The target is an HNH endonuclease: MVKTYVKDGIEYTSSNHRMIYNPEFHFKHNKAWTLKDIAYLCGMWESTKKKDISLALGRTEGTCMSKVCGLKKRGEFNRYKRMFKEV

The starting binder is a nanobody: QVQLVESGGGLVQAGGSLRLSCAASGRTFSDFTMGWFRQAPGKERDIVAAIHDEDGKGYYADSVKGRFTISRDNAKNTVYLQMNSLKPEDTAVYYCNALYFPLRSGSFGNSWGQGTQVTVSS

In silico complex, binder last:
Amino acid sequence: MVKTYVKDGIEYTSSNHRMIYNPEFHFKHNKAWTLKDIAYLCGMWESTKKKDISLALGRTEGTCMSKVCGLKKRGEFNRYKRMFKEV
Amino acid sequence: QVQLVESGGGLVQAGGSLRLSCAASGRTFSDFTMGWFRQAPGKERDIVAAIHDEDGKGYYADSVKGRFTISRDNAKNTVYLQMNSLKPEDTAVYYCNALYFPLRSGSFGNSWGQGTQVTVSS
């Protein structure tokens, strides 16, 4: 059982203070990942807070972490990271 | 390649308001995500707000929700950040960020503006 708390009307996990699924923030929940969003996820992953990536993509932190984990297991993470060019 | 130019920063007393602008130039692109980030001295760069083409709604960091409004003028390729009820804690360099549909190489371009200073005096 995941313990949660509410702050200013928003529900968070007690253990790591991550926002629970909230449609006002996570507008791409259960939608297919686009190539643009995967490139953003991988390119920003190592330089940007996970909560900020979560907000920018409209997906929970857990979803973003699971996606990166899957990409790394399949050996795809670095390929997508290289598609993301700092200009 | 898209160039981003921020403007509208400055010095303002606590409780005041500022409006930041981020003009995108260079090319018309079919799909991009734009947002505002900020960085205070000695701190990491944090997201402030993002706007998405799919629903046109602004999404905000908890610390600014209810006080800041992001909006977009597609005809001008410009994103705005209206900042109300400013607090000393909002003092930072504010950066515009954009991720664009592919560069000539087939990669996605990620651009940052040079930043605009916002200073909120107590």

The site combines the target's helices around Lys36, Tyr40 and Leu55, a loop carrying Phe27 and Lys28, and a terminal strand from Phe84 to Glu86. The nanobody's CDR3 runs along that strand, CDR2 meets the loop, and CDR1 approaches the helices. Structures and binding effects here come from computation, with no laboratory measurement behind them.

Numbering is sequential along each chain, with no antibody scheme. Mutations are always the binder's, and target residues are identified as such. Each design is compared with the best so far, the working design.

In CDR2, Glu54 forms a salt bridge with target Lys28, while Ser107 in CDR3 rests against target Met83 and Lys85. What is your call on E54K with S107V: keep, cut or indifferent? Cut, since predicted binding worsens. The binder cannot be placed reliably. Lys54 facing another lysine may be unfavorable, though Val107 could share the blame.

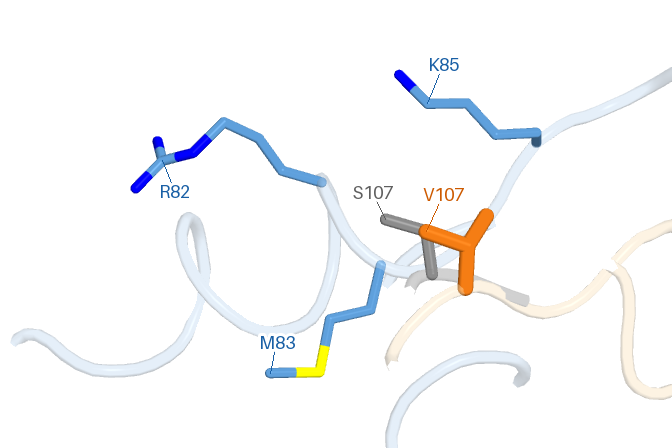
S107V near target Arg82, Met83 and Lys85, with the old side chain gray, the new one orange and target residues blue. Only one of the repeated predictions is pictured each time, with dashes for its possible hydrogen bonds; the text goes by what most predictions agree on, which may be fewer bonds.

Thr33 in CDR1 hydrogen-bonds to target Lys36. Is T33K a gain, a loss or a wash? A predicted gain, and it becomes the working design. Lys33 forms a salt bridge with target Asp37, lies against target Tyr40 and hydrogen-bonds to the backbone of target Ala56. Its longer reach probably helps, as may a new backbone hydrogen bond between binder Asp31 and target Lys36.

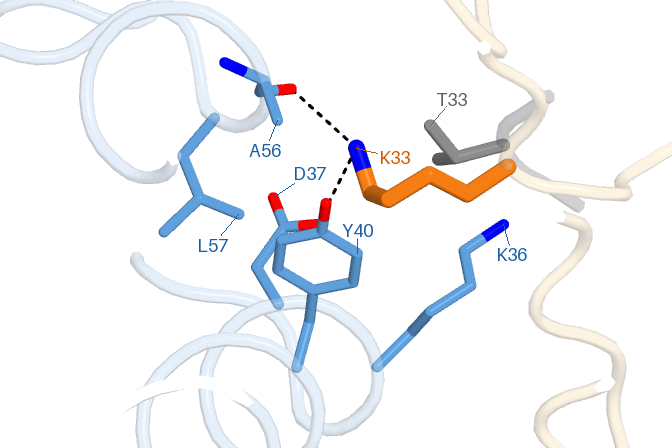
T33K among target Lys36, Asp37, Tyr40, Ala56 and Leu57.

In CDR3, Leu99 nestles against target Lys36, Tyr40 and Phe84, and Gly109 grazes target Lys85 and Val87. Imagine a version carrying L99Q and G109F: how would its affinity compare? It is predicted to be lower. Phe109 makes fuller contact with both neighbors, but Gln99 loses target Lys36, and other contacts slip. A polar amide may be a poor match for the target's aromatic rings.

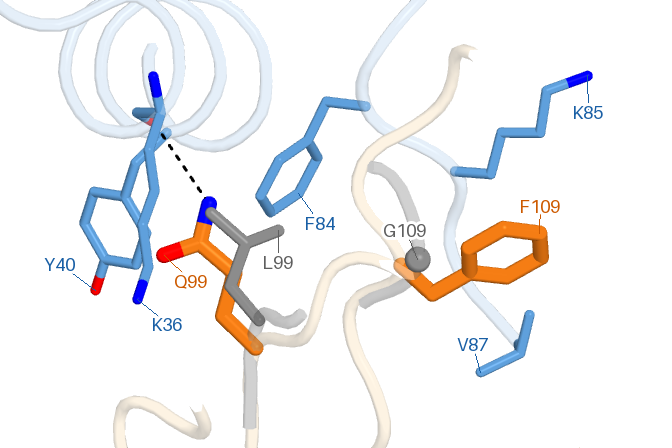
L99Q and G109F with target Lys36, Tyr40, Phe84, Lys85 and Val87.

Lys33 reaches target Asp37, Tyr40 and Ala56, whereas Ser111 in CDR3 only brushes target Val87. Could K33H with S111M tighten the hold? No, the modelled hold is far looser. Met111 settles against target Val87, but His33 retains only the bond to target Ala56, and binder Asn110 loses its hydrogen bond to target Glu86. Either loss could contribute.

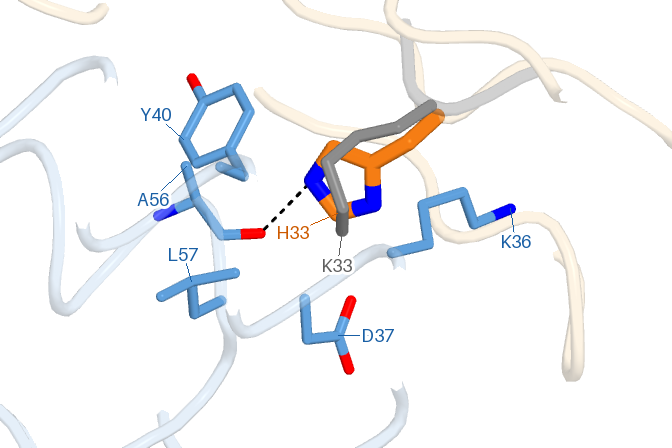
K33H beside target Lys36, Asp37, Tyr40, Ala56 and Leu57.

Return to Leu99, against target Lys36, Tyr40 and Phe84. Can L99I alone out-bind the working design? No, it is predicted to fall far short, with no dependable binding arrangement. Isoleucine is just as hydrophobic but branches closer to the backbone, which suggests that shape matters here.

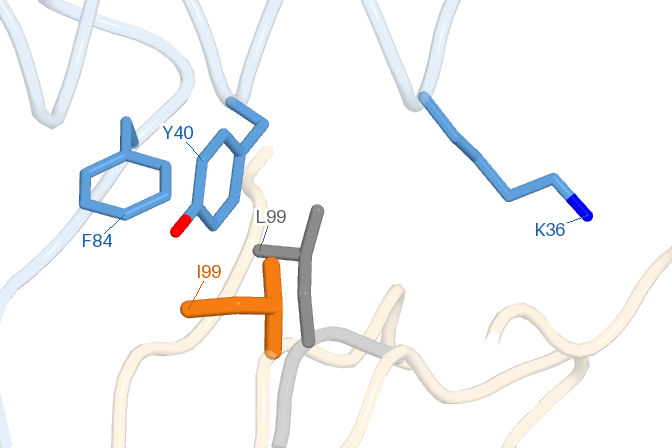
L99I near target Lys36, Tyr40 and Phe84.

Tyr59 in CDR2 covers target Glu24, Phe25 and Phe27, and Ser107 still meets target Met83 and Lys85. Is a design with Y59V and S107D worse at binding? No, it is predicted to be better, and both mutations carry forward. Val59 touches target Phe27 and Leu55, a hydrophobic setting that suits it. Asp107 keeps serine's contacts and puts negative charge beside target Lys85. We cannot separate their contributions.

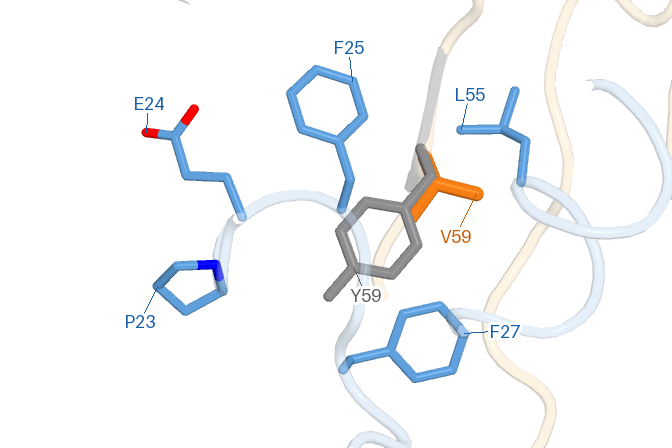
Y59V with target Pro23, Glu24, Phe25, Phe27 and Leu55.

His52 in CDR2 leans on target Phe27. Asn110 touches target Phe84, pairs with the backbone of target Lys85 and Val87, and hydrogen-bonds to target Glu86. Would you keep or cut H52I with N110Q, or does it not matter? Cut, for predicted binding is much worse. Ile52 retains its contact and Gln110 the backbone pairing, but the bond to target Glu86 disappears. The longer amide may be badly positioned.

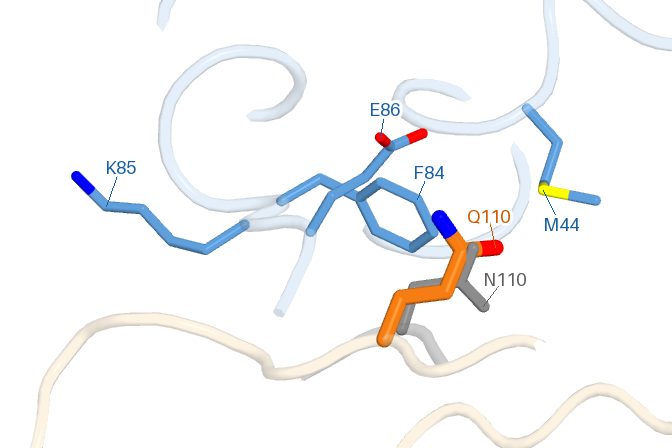
N110Q beside target Met44, Phe84, Lys85 and Glu86.

Leu99 now rests on target Tyr40 and Phe84, while Phe101 in CDR3 has no lasting target contact. Do L99Y and F101G bring a gain, a loss or a wash? A computed gain, and both join the working design. Tyr99 lies against target Lys36, Tyr40 and Phe84 and hydrogen-bonds to the backbone of target Lys36 and Tyr40. A ring tipped with a hydroxyl seems well suited, although Gly101, just skimming target Lys36, may also help.

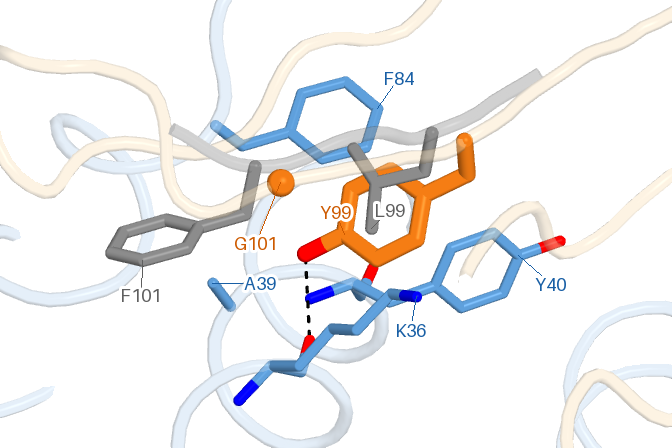
L99Y and F101G with target Lys36, Ala39, Tyr40 and Phe84.

Phe32 in CDR1 lightly touches target Lys36, as Gly109 does target Lys85 and Val87. Picture F32I with G109S: where would affinity land? About level, the prediction says, so neither is adopted. Both new residues remain marginal. A salt bridge that the working design now shows between Asp107 and target Lys85 is lost without evident cost.

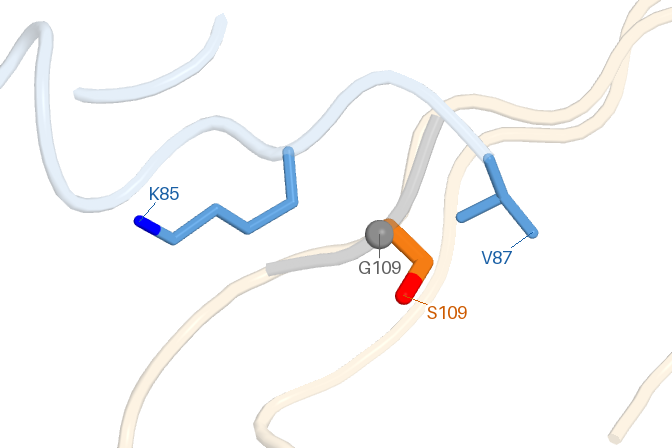
G109S near target Lys85 and Val87.

Asp31 makes its backbone hydrogen bond to target Lys36, and Tyr99 bonds to the backbone of target Lys36 and Tyr40. Could D31Q with Y99W give a firmer grip? No, the expected grip is looser. Gln31 has no consistent contact. Trp99 adds target Ala39 but loses the bond to target Tyr40, so extra surface may not compensate for the missing hydrogen bonds.

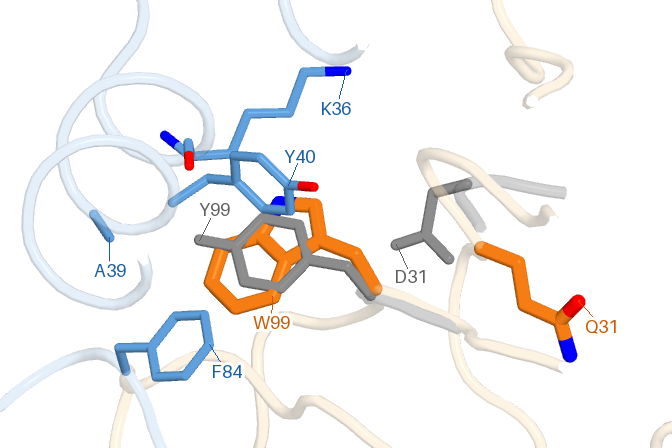
Y99W and D31Q with target Lys36, Ala39, Tyr40 and Phe84.

In CDR3, Gly101 skims target Lys36 and Gly106 skims target Met83. Can G101Y with G106A out-bind the working design? No, it falls short in the prediction. Tyr101 finds no stable partner and Ala106 remains peripheral. The contacts explain little; perhaps the loop benefits from glycine's flexibility.

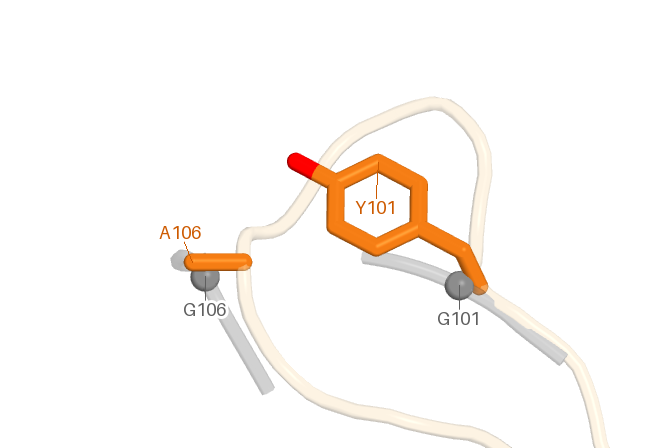
G106A and G101Y, with no target residue near enough to draw.

Lys33 still meets target Tyr40 and Ala56, but now sits near the like-charged target Lys28, without its earlier salt bridge. Arg104 in CDR3 has no regular partner. Does K33W with R104V bind worse? No, it is predicted to be equivalent, and the working design stands. Val104 stays out of contact, while Trp33 spreads across target Lys36, Asp37, Tyr40 and Leu57. That broader packing may replace what lysine offered.

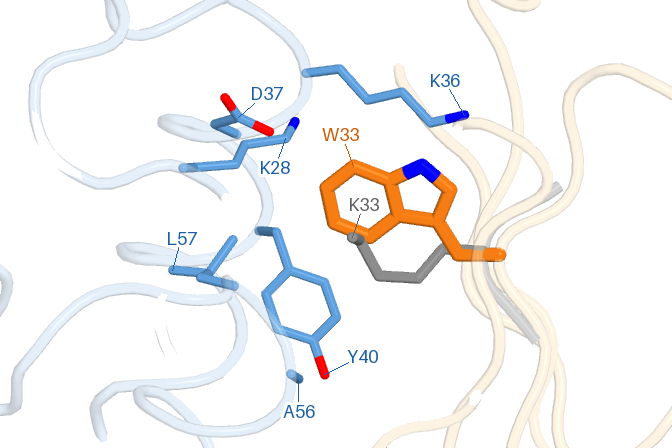
K33W among target Lys28, Lys36, Asp37, Tyr40, Ala56 and Leu57.

His52 touches target Phe27. What is your verdict on H52W alone: keep, cut or indifferent? Indifferent, as predicted binding is flat, so histidine stays. Trp52 extends the contact to target Ala56 and Leu57. There appears to be room for a larger ring, but no reward for it.

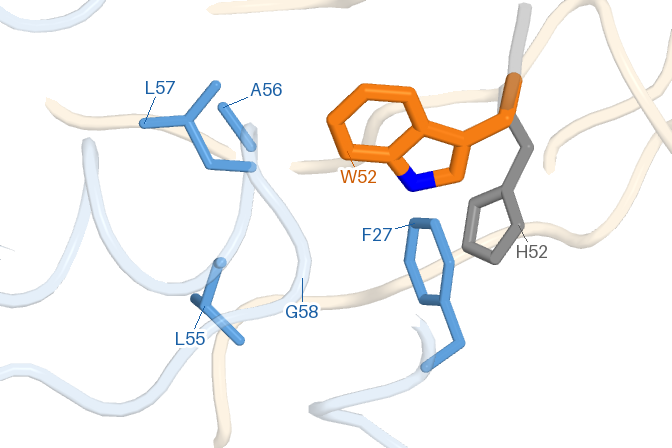
H52W beside target Phe27, Leu55, Ala56, Leu57 and Gly58.

Lys33 and Tyr99 both lie against target Tyr40 and bond to the target's backbone. Is K33R with Y99R a gain, a loss or a wash? A large predicted loss, and no trustworthy complex emerges. Arginine at 99 may fit poorly between aromatic rings and near the positive target Lys36, but the effect of Arg33 is not isolated.

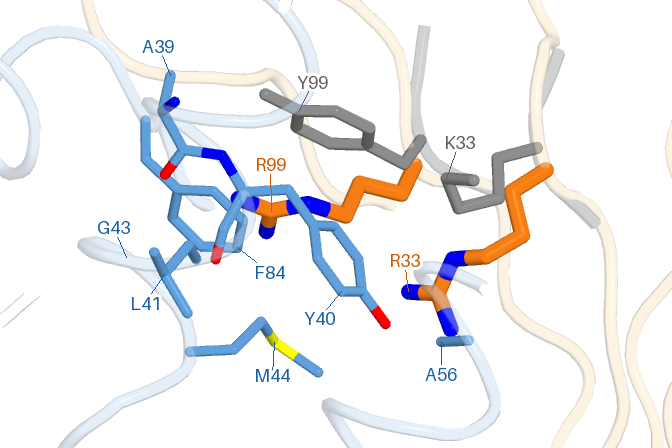
Y99R and K33R laid onto the earlier design's pose, with target Ala39, Tyr40, Leu41, Gly43, Met44, Ala56 and Phe84.

Tyr100 in CDR3 brushes target Lys36 and Val87, and Asn110 bonds to target Glu86. Suppose we change only Y100M and N110Y: how does affinity compare? Computed affinity is lower. Met100 rests on target Val87, and Tyr110 covers the target strand with its backbone pairing intact. Yet the bond to target Glu86 and the Asp107 salt bridge are gone, which may outweigh the added packing.

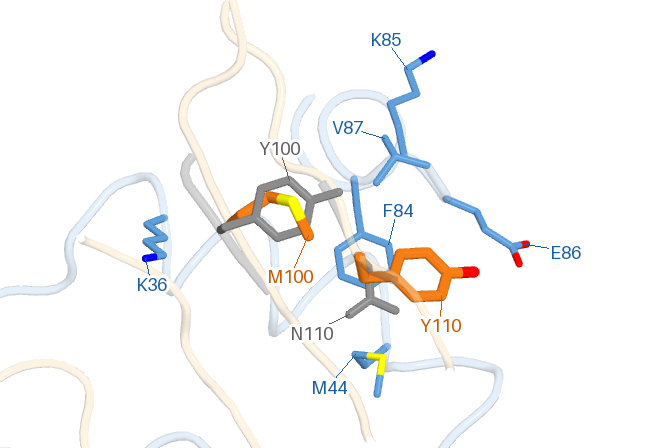
N110Y and Y100M with target Lys36, Met44, Phe84, Lys85, Glu86 and Val87.

Tyr99 and Asn110 both touch target Phe84 and both make hydrogen bonds. Could Y99R with N110D strengthen the hold? No, it is predicted to be much weaker, and the binder's placement is uncertain. Asp110 would put negative charge by target Glu86, as Arg99 would put positive charge by target Lys36, so repulsion is plausible at either spot.

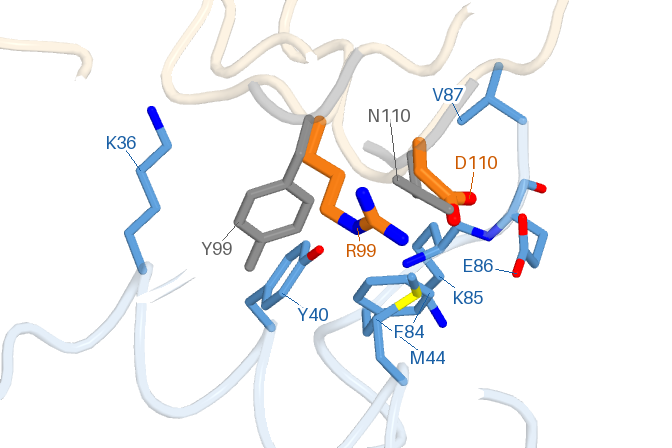
Y99R and N110D overlaid on the earlier design's pose, with target Lys36, Tyr40, Met44, Phe84, Lys85, Glu86 and Val87.

His52 sits against target Phe27, and Tyr99 against target Lys36, Tyr40 and Phe84. Can H52T with Y99L beat the working design? No, it falls well short in the model, with no convincing placement. Leucine lacks tyrosine's hydroxyl, but earlier designs tolerated it, so losing the ring at 52 may contribute too.

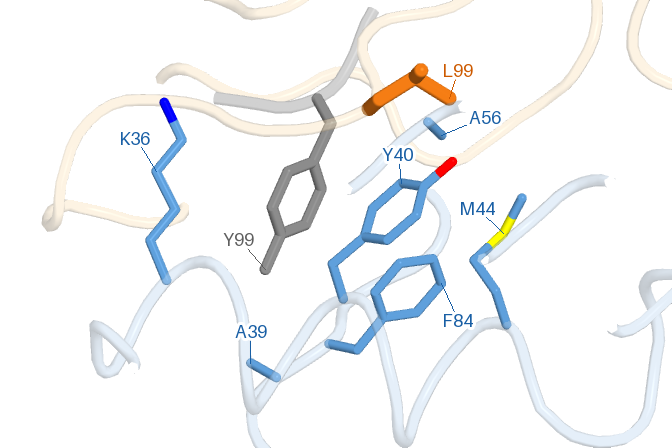
Y99L laid onto the earlier design's pose, with target Lys36, Ala39, Tyr40, Met44, Ala56 and Phe84.

Tyr99's side chain bonds to the backbone of target Lys36 and Tyr40, and Asn110's to target Glu86. Is Y99L with N110L worse at binding? Yes, the prediction is worse. Both leucines pack against the target and the backbone pairing at 110 survives, but those side-chain bonds vanish, along with the Asp107 salt bridge. Hydrophobic contact alone seems insufficient to replace them.

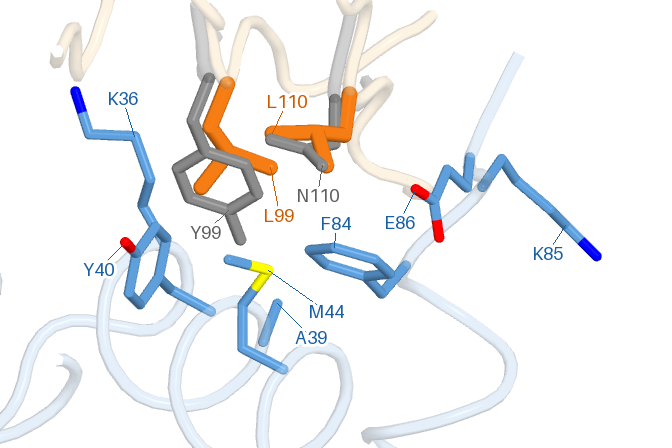
N110L and Y99L with target Lys36, Ala39, Tyr40, Met44, Phe84, Lys85 and Glu86.

Lys33 contacts target Tyr40 and Ala56 while lying near target Lys28. Asp53 in CDR2 forms salt bridges with target Lys28 and Lys36 but sits close to target Asp37. How would you call K33V with D53Y: keep, cut or indifferent? Indifferent, since predicted binding hardly moves, and neither is adopted. Val33 has no persistent contact, and Tyr53 only grazes target Lys36. Relief from like-charge repulsion may offset the lost attractions.

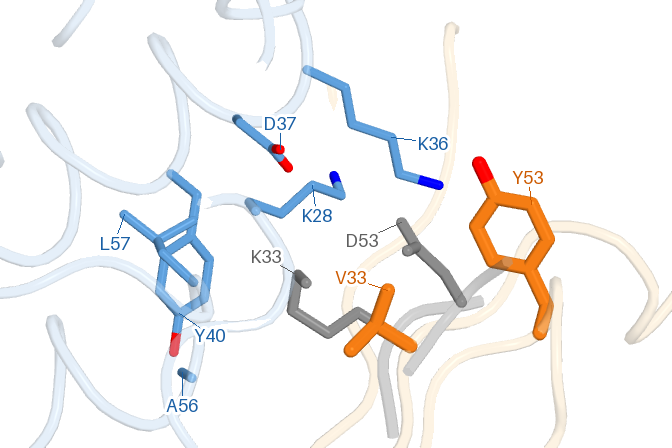
K33V and D53Y among target Lys28, Lys36, Asp37, Tyr40, Ala56 and Leu57.

The best design overall carries T33K, Y59V, L99Y, F101G and S107D. It is predicted to bind far better than the start, with a confidently modelled interface.

Its sequence is: QVQLVESGGGLVQAGGSLRLSCAASGRTFSDFKMGWFRQAPGKERDIVAAIHDEDGKGVYADSVKGRFTISRDNAKNTVYLQMNSLKPEDTAVYYCNAYYGPLRSGDFGNSWGQGTQVTVSS

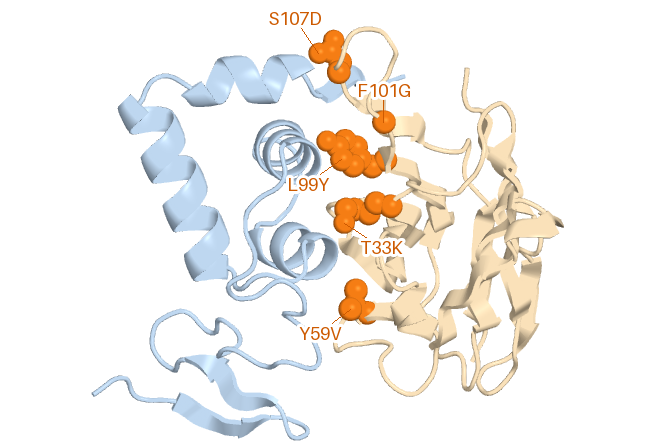
The whole final complex, with the target pale blue, the binder pale orange and the side chains changed from the start as orange spheres.

So what does this target want? The predictions favor a CDR3 that pairs with the target's backbone at Met83, Lys85 and Val87 through binder Phe108 and Asn110. At 110 they favor a short, neutral amide that bonds to target Glu86, though every replacement came with another mutation. At 99 they favor tyrosine, which combines aromatic packing with hydrogen bonds to the target's helix.

In supporting roles, they favor a ring at 52, a small hydrophobic residue at 59, aspartate at 107 and glycine at 101. Lysine improves on threonine at 33, although tryptophan and valine tie with it in paired designs. Framework Asp46 and Ile47, never varied, hold target Lys49 and the helix around target Leu55.

The predictions argue against isoleucine at 99 and, less directly, against arginine there, lysine at 54, and isoleucine or threonine at 52. Above all, they discourage trading well-placed hydrogen bonds for mere bulk.